Side-chain replacements in an antibody Fv against a glutathione S-transferase-like protein

The starting design was an antibody Fv modelled against a glutathione S-transferase-like protein from Gammaproteobacteria. It sat across two target loops and their adjoining helices. All structures and binding effects described here came from computation rather than measurement.

Target: MSNLFQNLTTQSVTLYYSPTCGYCYRVLNAIEAMNLKIATENIRFNNEARVELYKGGGKTQVPALRIKDAEGKIHWMYESLDIIEFLETQFTSPTA

Starting design: VH: EVTLKESGPALVKPTQTLTLTCTFSGFSLDALGATLGWIRQPPGKALEWLANIVWNDEKAYNPSLKNRLTISKDTSKNQVVLTMTNMDPVDTATYYCARWGYDGTGVWGQGTMVTVSS VL: DIQMTQSPSSLSASVGDRVTITCLASEDIDNELAWYQQKPGKAPKLLIYAADNLESGVPSRFSGSGSGTDYTLTISSLQPEDFATYYCQQYYIAPFTFGGGTKVEIK

Modelled complex:
Amino acid sequence: MSNLFQNLTTQSVTLYYSPTCGYCYRVLNAIEAMNLKIATENIRFNNEARVELYKGGGKTQVPALRIKDAEGKIHWMYESLDIIEFLETQFTSPTA
Amino acid sequence: EVTLKESGPALVKPTQTLTLTCTFSGFSLDALGATLGWIRQPPGKALEWLANIVWNDEKAYNPSLKNRLTISKDTSKNQVVLTMTNMDPVDTATYYCARWGYDGTGVWGQGTMVTVSS
Amino acid sequence: DIQMTQSPSSLSASVGDRVTITCLASEDIDNELAWYQQKPGKAPKLLIYAADNLESGVPSRFSGSGSGTDYTLTISSLQPEDFATYYCQQYYIAPFTFGGGTKVEIK
């Protein structure tokens, strides 16, 4: 997983979510527990974000992680547990 | 148990600003995902959504009300406040505070009737 | 804005009848639809969320169905306490619009 997206920072990702989405709470809680600062887009309030989500992945399913790689190419990751594992691997790897 | 209660004036004159307060208990609006909103209903007419505010202070407003609405929260008082400027007799309605959950709007206050009249 | 067209606007039915109320959205709302019951002088009560999920404590005679733009609330055997006005609401995108309501009268 980490080999696919080398040299990412937390500015490379944005979480698309809805406040009425239970699985989105799972991701939001994990981000807070990891002490990460991740940009978010609320698709219930922001129509442009909802349209971007649909165009990027062909669906408006949330939670979704928008990942911008080093070349500026956009990738979408959907499942809440996959998103949590990705963020943990990319941004919280232990050094000891 | 979650409870919500609306308070504010029962009578407002045209052109005045209406201020409504929703006092709640049983949850924190700072909790992740917490969302409160306002809905109104003119006598004998359908429900109309007005505004929502979420835990992270994001806000959404009904655009049909031409920027007449402002929603804010005071988490130290467990309150959400709606202001509506330039009131008109057509704004006569029952105003509800409601808690938005991941399963829709499941908890409503009892509502407060606001009459706009000279 | 998504318009919600609810029909019929009113109906009369007998106890035990099957009642069907429809709600048409002006665009696909991906099952982000709720149904509410409102009795005179009372706040609305959530019955159904996500088009077909029954809220806790709501009698099983209530059910929801549909997808895309077409949604239905069904009361399988109407009871005297079901006299009320029923509303649909989309919560897919703000403004979170309601249908015009259906007043159900018991004969």
């Amino acid at each position: 997983m980490s080999n696919l997206f080398q040299n990412l920072t937390t500015q490379s990702v944005t979480l698309y979510y809805s406040p009425t989405c239970g699985y989105c709470y799972r991701v939001l809680n994990a981000i807070e527990a990891m002490n990460l600062k991740i940009a978010t887009e609320n698709i219930r309030f922001n129509n442009e974000a909802r349209v971007e989500l649909y165009k990027g992945g062909g669906k408006t399913q949330v939670p979704a992680l928008r990942i911008k790689d080093a070349e500026g190419k956009i990738h979408w990751m959907y499942e809440s547990l996959d998103i949590i594992e990705f963020l943990e691997t990319q941004f919280t790897s232990p050094t000891a | 148990e979650v409870t919500l209660k609306e308070s504010g004036p029962a009578l407002v004159k045209p052109t005045q600003t209406l201020t409504l307060t929703c006092t709640f208990s049983g949850f924190s609006l700072d909790a992740l995902g917490a969302t409160l909103g306002w809905i109104r209903q003119p006598p004998g007419k359908a429900l109309e959504w007005l505004a929502n505010i979420v835990w992270n202070d994001e806000k959404a407003y009904n655009p049909s009300l031409k920027n007449r609405l402002t929603i804010s929260k005071d988490t130290s008082k467990n309150q959400v406040v709606l202001t509506m400027t330039n009131m008109d007799p057509v704004d006569t309605a029952t105003y509800y505070c409601a808690r938005w959950g991941y399963d829709g709007t499941g908890v409503w206050g009892q509502g407060t009737m606001v009459t706009v009249s000279s | 804005d998504i318009q919600m067209t609810q029909s019929p606007s009113s109906l009369s039915a007998s106890v035990g009848d099957r009642v069907t109320i429809t709600c048409l959205a002006s665009e696909d709302i991906d099952n982000e639809l709720a149904w509410y019951q409102q009795k005179p002088g009372k706040a609305p009560k959530l019955l159904i969320y996500a088009a077909d999920n029954l809220e806790s404590g709501v009698p099983s005679r209530f059910s929801g169905s549909g997808s895309g733009t077409d949604y239905t609330l069904t009361i399988s055997s109407l009871q005297p306490e079901d006299f009320a006005t029923y509303y649909c609401q989309q919560y897919y995108i703000a403004p979170f619009t309601f249908g015009g309501g259906t007043k159900v009268e018991i004969k």

Numbering is sequential along each chain. H: and L: mark the heavy and light chains, and target residues have no prefix.

The light chain surrounded R44, with a salt bridge from L:E32, packing from L:I93 and L:F96, and backbone hydrogen bonds from CDR-L3. The neighbouring F45 lay against CDR-H2 and L:F96. H:N56 and H:E58 hydrogen-bonded to Y17, CDR-H3 covered T20 to G22, and CDR-H1 met the helix carrying Y25, L28 and N29.

1. H:G101E replaced a CDR-H3 glycine that only grazed T20. Predicted binding stayed about where it was, and the starting design remained the current lead. The glutamate found no steady partner, which may explain its indifference, although the hydrogen bond from the H:G33 backbone to Y25 and the packing of H:Y102 on C21 were lost.

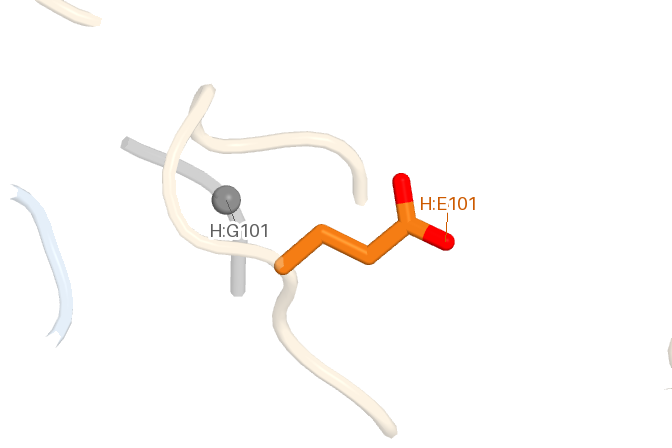
H:G101E, with the old residue gray and the new one orange; target residues, blue in close-ups, are too distant to be drawn here. Dashes in these pictures mark polar contacts in a single prediction; the text follows the consensus of the predictions, so the two can differ.

2. H:Y102F removed the hydroxyl from a CDR-H3 tyrosine lying against T20, C21 and G22. The replacement was predicted to be neutral and was not kept. Phenylalanine rested on Y25 instead, and H:G33 lost its hydrogen bond to that residue, so gains and losses may have cancelled.

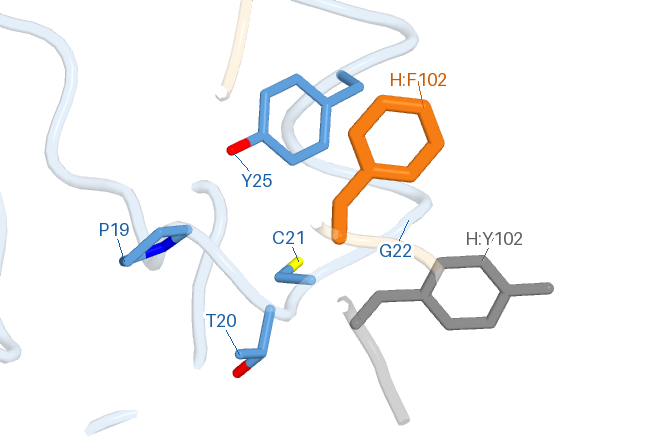
H:Y102F with target residues P19, T20, C21, G22 and Y25.

3. L:A94Q lengthened a CDR-L3 residue whose backbone hydrogen-bonded to the backbone of R44. The variant was expected to bind on par with the current lead, so alanine stayed. Glutamine preserved that bond, packed against F45 and hydrogen-bonded to its backbone. These extra contacts did not explain the unchanged outcome.

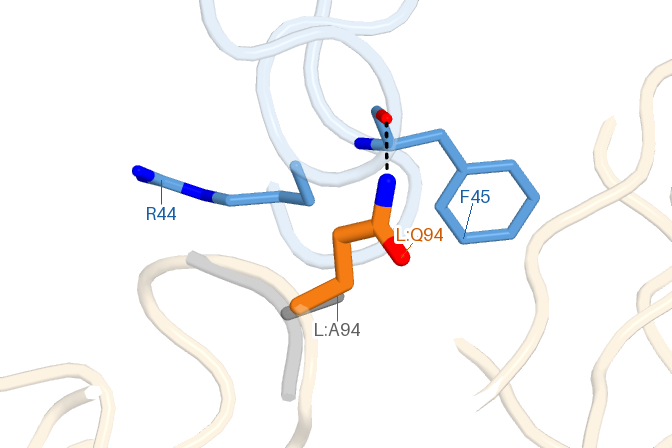
L:A94Q with target residues R44 and F45.

4. The binder was altered by L:Y92F, at a CDR-L3 tyrosine that packed against and hydrogen-bonded to R50 while its backbone bonded to R44. The modelled grip stayed much as it was, as did the current lead. Phenylalanine lost the bond to R50 but kept the other two contacts, suggesting that the hydroxyl contributed little. The contacts of H:G33 with Y25 and H:Y102 with C21 also lapsed.

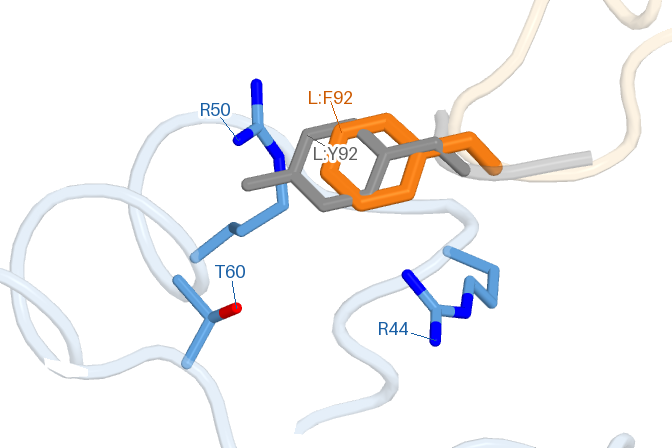
L:Y92F with target residues R44, R50 and T60.

5. L:Y92Q exchanged the same tyrosine, beside R44 and R50, for a flexible amide. As far as computed binding went, this was beneficial, and the design became the current lead. Glutamine kept the backbone bond and the packing on R50, and traded the hydrogen bond to R50 for another to R44. L:E27 also gained a salt bridge with R50. The slimmer side chain probably let both arginines find better polar partners.

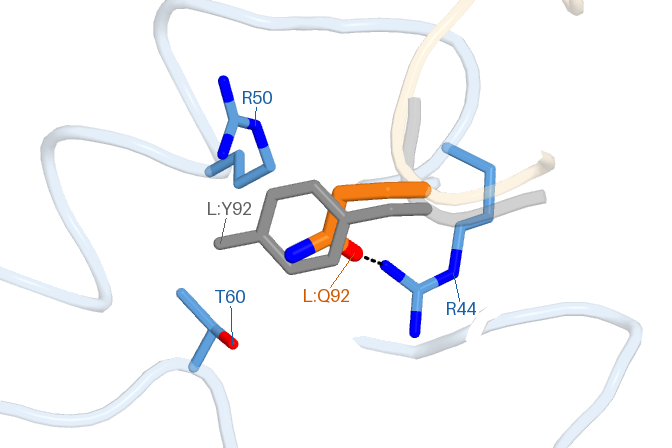
L:Y92Q with target residues R44, R50 and T60.

6. H:Y102S removed a ring that, in the current lead, rested on T20 and Y25. The prediction was that this left binding about unchanged, and tyrosine stayed. Serine touched only Y25, implying that the ring's contact with T20 was dispensable.

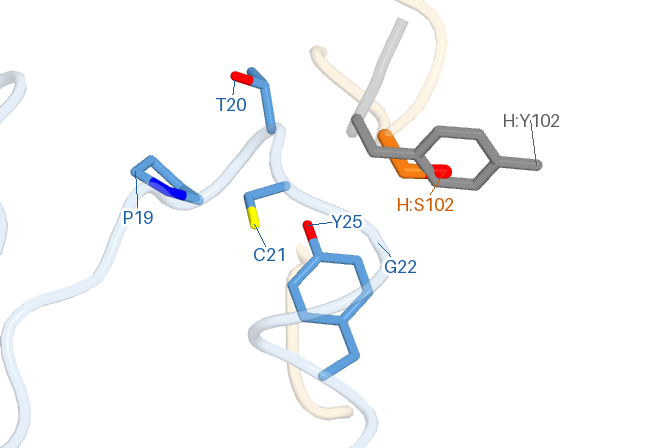
H:Y102S with target residues P19, T20, C21, G22 and Y25.

7. H:G101K put a positive charge where glycine had brushed P19 and T20. When it came to predicted binding, little moved, and the replacement was dropped. Lysine merely skimmed P19. With neither charge making a difference, side chains here probably lay outside the working interface.

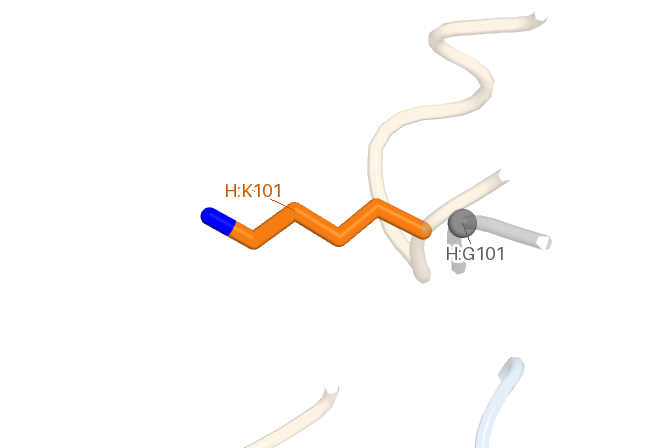
H:G101K, with no target residue near enough to be drawn.

8. H:L32V shortened a CDR-H1 leucine lying against the target's L28, N29 and E32. Applied to this binder, it was predicted to be neutral, so leucine remained. Valine still reached L28 and N29, which presumably supplied most of the useful packing.

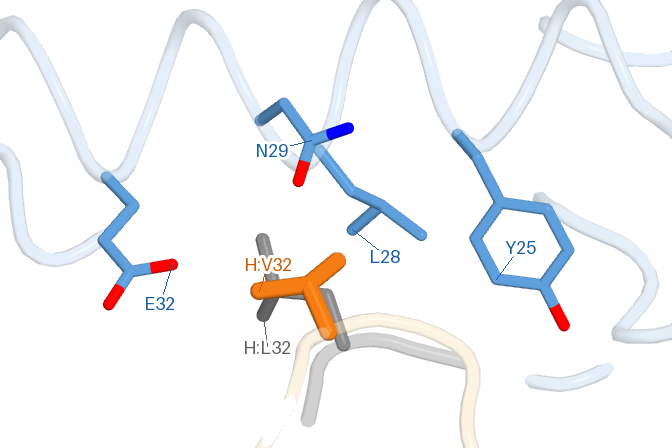
H:L32V with target residues Y25, L28, N29 and E32.

9. L:Q92W placed an indole where glutamine had hydrogen-bonded to R44 and packed against R50. The variant was expected to bind more weakly than the current lead and was set aside. Tryptophan kept the backbone bond and pressed against R44, R50 and T60, but the side-chain bond to R44 disappeared. Broader packing apparently could not repay the loss of a well-placed polar group.

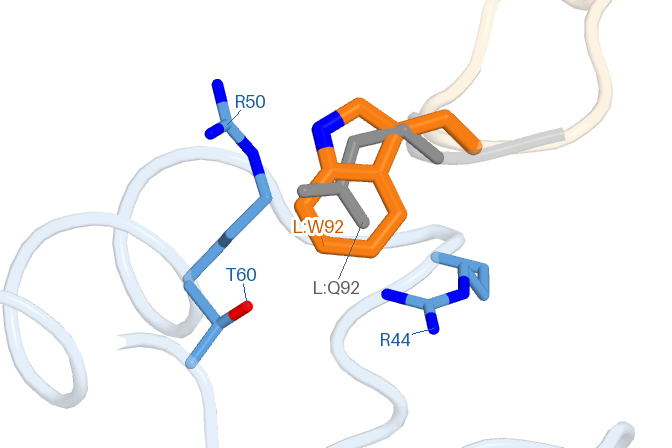
L:Q92W with target residues R44, R50 and T60.

10. The binder was altered by H:N52M, at a CDR-H2 asparagine touching F45. Its modelled grip was essentially unaffected, and asparagine was retained. Methionine met the same ring, suggesting that extra hydrophobicity offered little at this position.

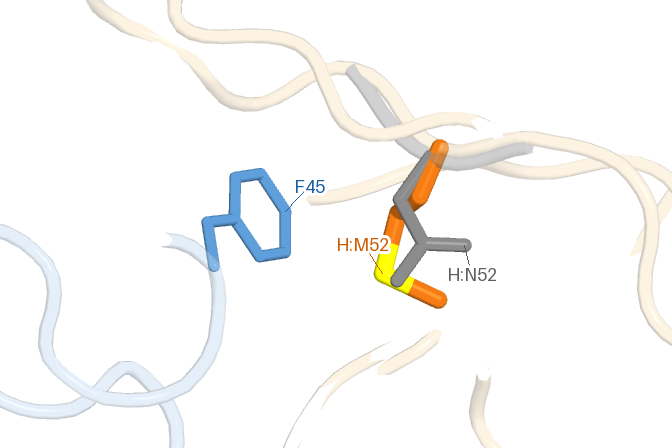
H:N52M with target residue F45.

11. L:I93S substituted a small polar residue for a CDR-L3 isoleucine nestled against R44, N47 and R50. For computed binding this was detrimental, and the current lead stood. Serine hydrogen-bonded to N47 but gave up the packing. Arginine has a nonpolar stem as well as a charged tip, and covering such surfaces was probably worth more than the new bond.

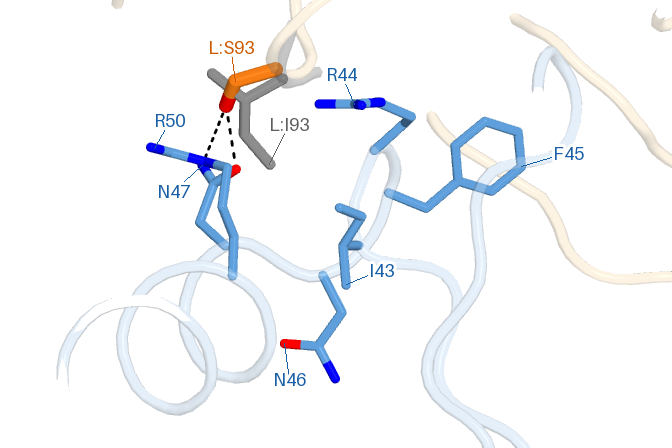
L:I93S with target residues I43 to N47 and R50.

12. H:Y102M put a flexible thioether in place of the ring on T20 and Y25. The prediction was for little change in binding, and it was not carried forward. Methionine reached both residues. Together with phenylalanine and serine, it suggested a tolerant position with no particular need for a ring.

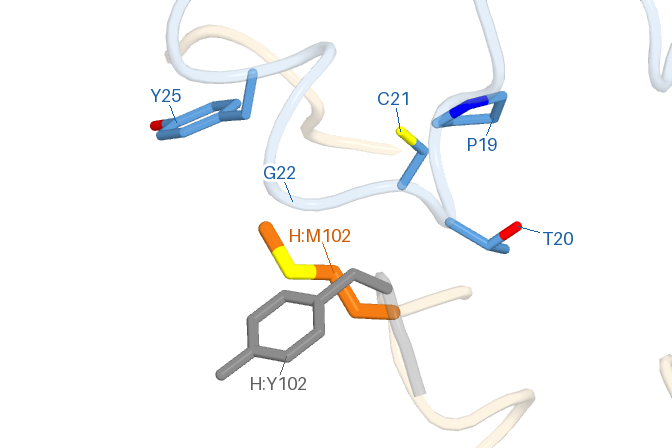
H:Y102M with target residues P19, T20, C21, G22 and Y25.

13. H:V54L extended a CDR-H2 valine that lay against F45. Predicted binding got better, and this design, which also carried L:Y92Q, became the current lead. Leucine had the same partner, so the contacts alone did not explain the gain. Its longer reach may have fitted the ring more closely.

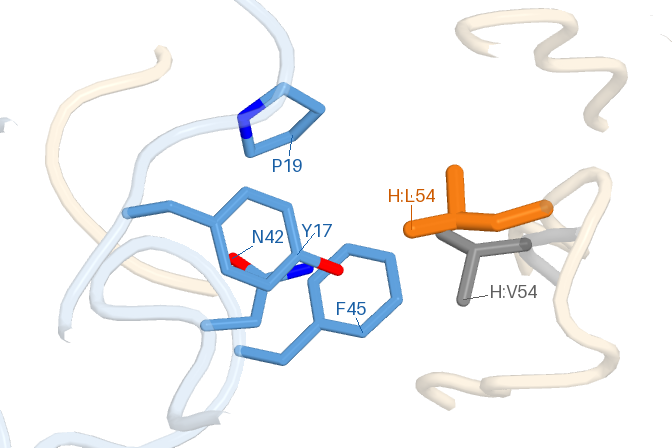
H:V54L with target residues Y17, P19, N42 and F45.

14. L:Y91E introduced an acid at a CDR-L3 tyrosine then resting on T20. It was predicted to be neutral and was not adopted. Glutamate left T20 and only grazed R44, forming no salt bridge, while H:L54 gained contact with P19. An opposite charge nearby was apparently not enough without suitable geometry.

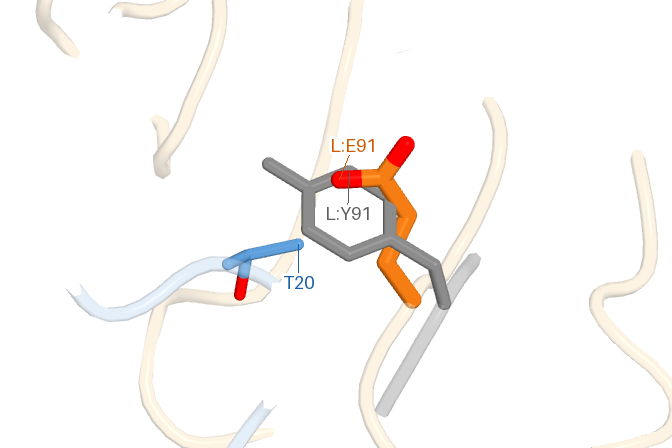
L:Y91E with target residue T20.

15. H:G33M added a side chain to a CDR-H1 glycine that by then scarcely met Y25. The variant was expected to bind more strongly than the current lead and took its place. Methionine packed among P19, C24, Y25 and L28, and H:L54 also reached P19. The new side chain probably filled a largely nonpolar hollow between loop and helix that glycine had left empty.

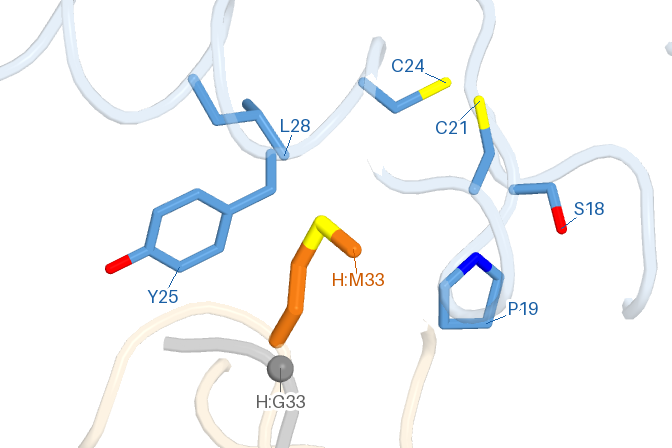
H:G33M with target residues S18, P19, C21, C24, Y25 and L28.

The best design overall was H:G33M + H:V54L + L:Y92Q. Its predicted binding was far better than that of the starting design, and its interface was modelled with confidence.

Final design: VH: EVTLKESGPALVKPTQTLTLTCTFSGFSLDALMATLGWIRQPPGKALEWLANILWNDEKAYNPSLKNRLTISKDTSKNQVVLTMTNMDPVDTATYYCARWGYDGTGVWGQGTMVTVSS VL: DIQMTQSPSSLSASVGDRVTITCLASEDIDNELAWYQQKPGKAPKLLIYAADNLESGVPSRFSGSGSGTDYTLTISSLQPEDFATYYCQQYQIAPFTFGGGTKVEIK

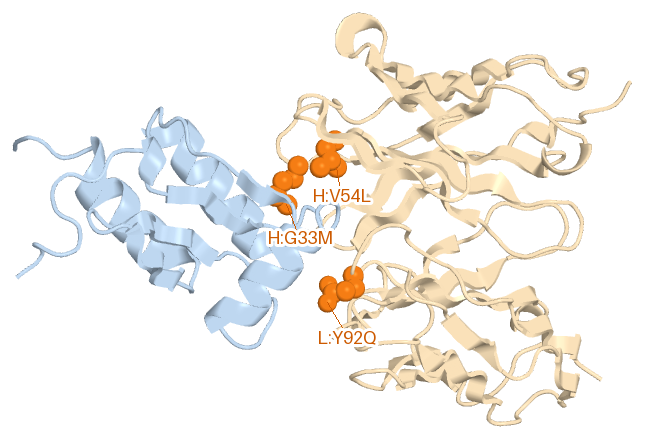
The final complex, with the target pale blue, the binder pale orange and the side chains that differ from the start as orange spheres.

Against this target, the predictions favored nonpolar packing from the heavy chain and well-placed polar groups from the light chain. That meant methionine at H:33 against P19, C24, Y25 and L28, and leucine at H:54 against P19 and F45. Around R44 and R50, they favored glutamine at L:92 for hydrogen bonding and isoleucine at L:93 for hydrophobic cover. Salt bridges from L:E32 and L:E27 to those arginines, and hydrogen bonds from H:N56 and H:E58 to Y17, also featured in the final model, although these residues were never varied. The replacements to avoid were a bulky indole for the amide at L:92 and a small polar residue at L:93. Little was predicted to come from charge at H:101 or L:91, or from the side chains tried at H:102.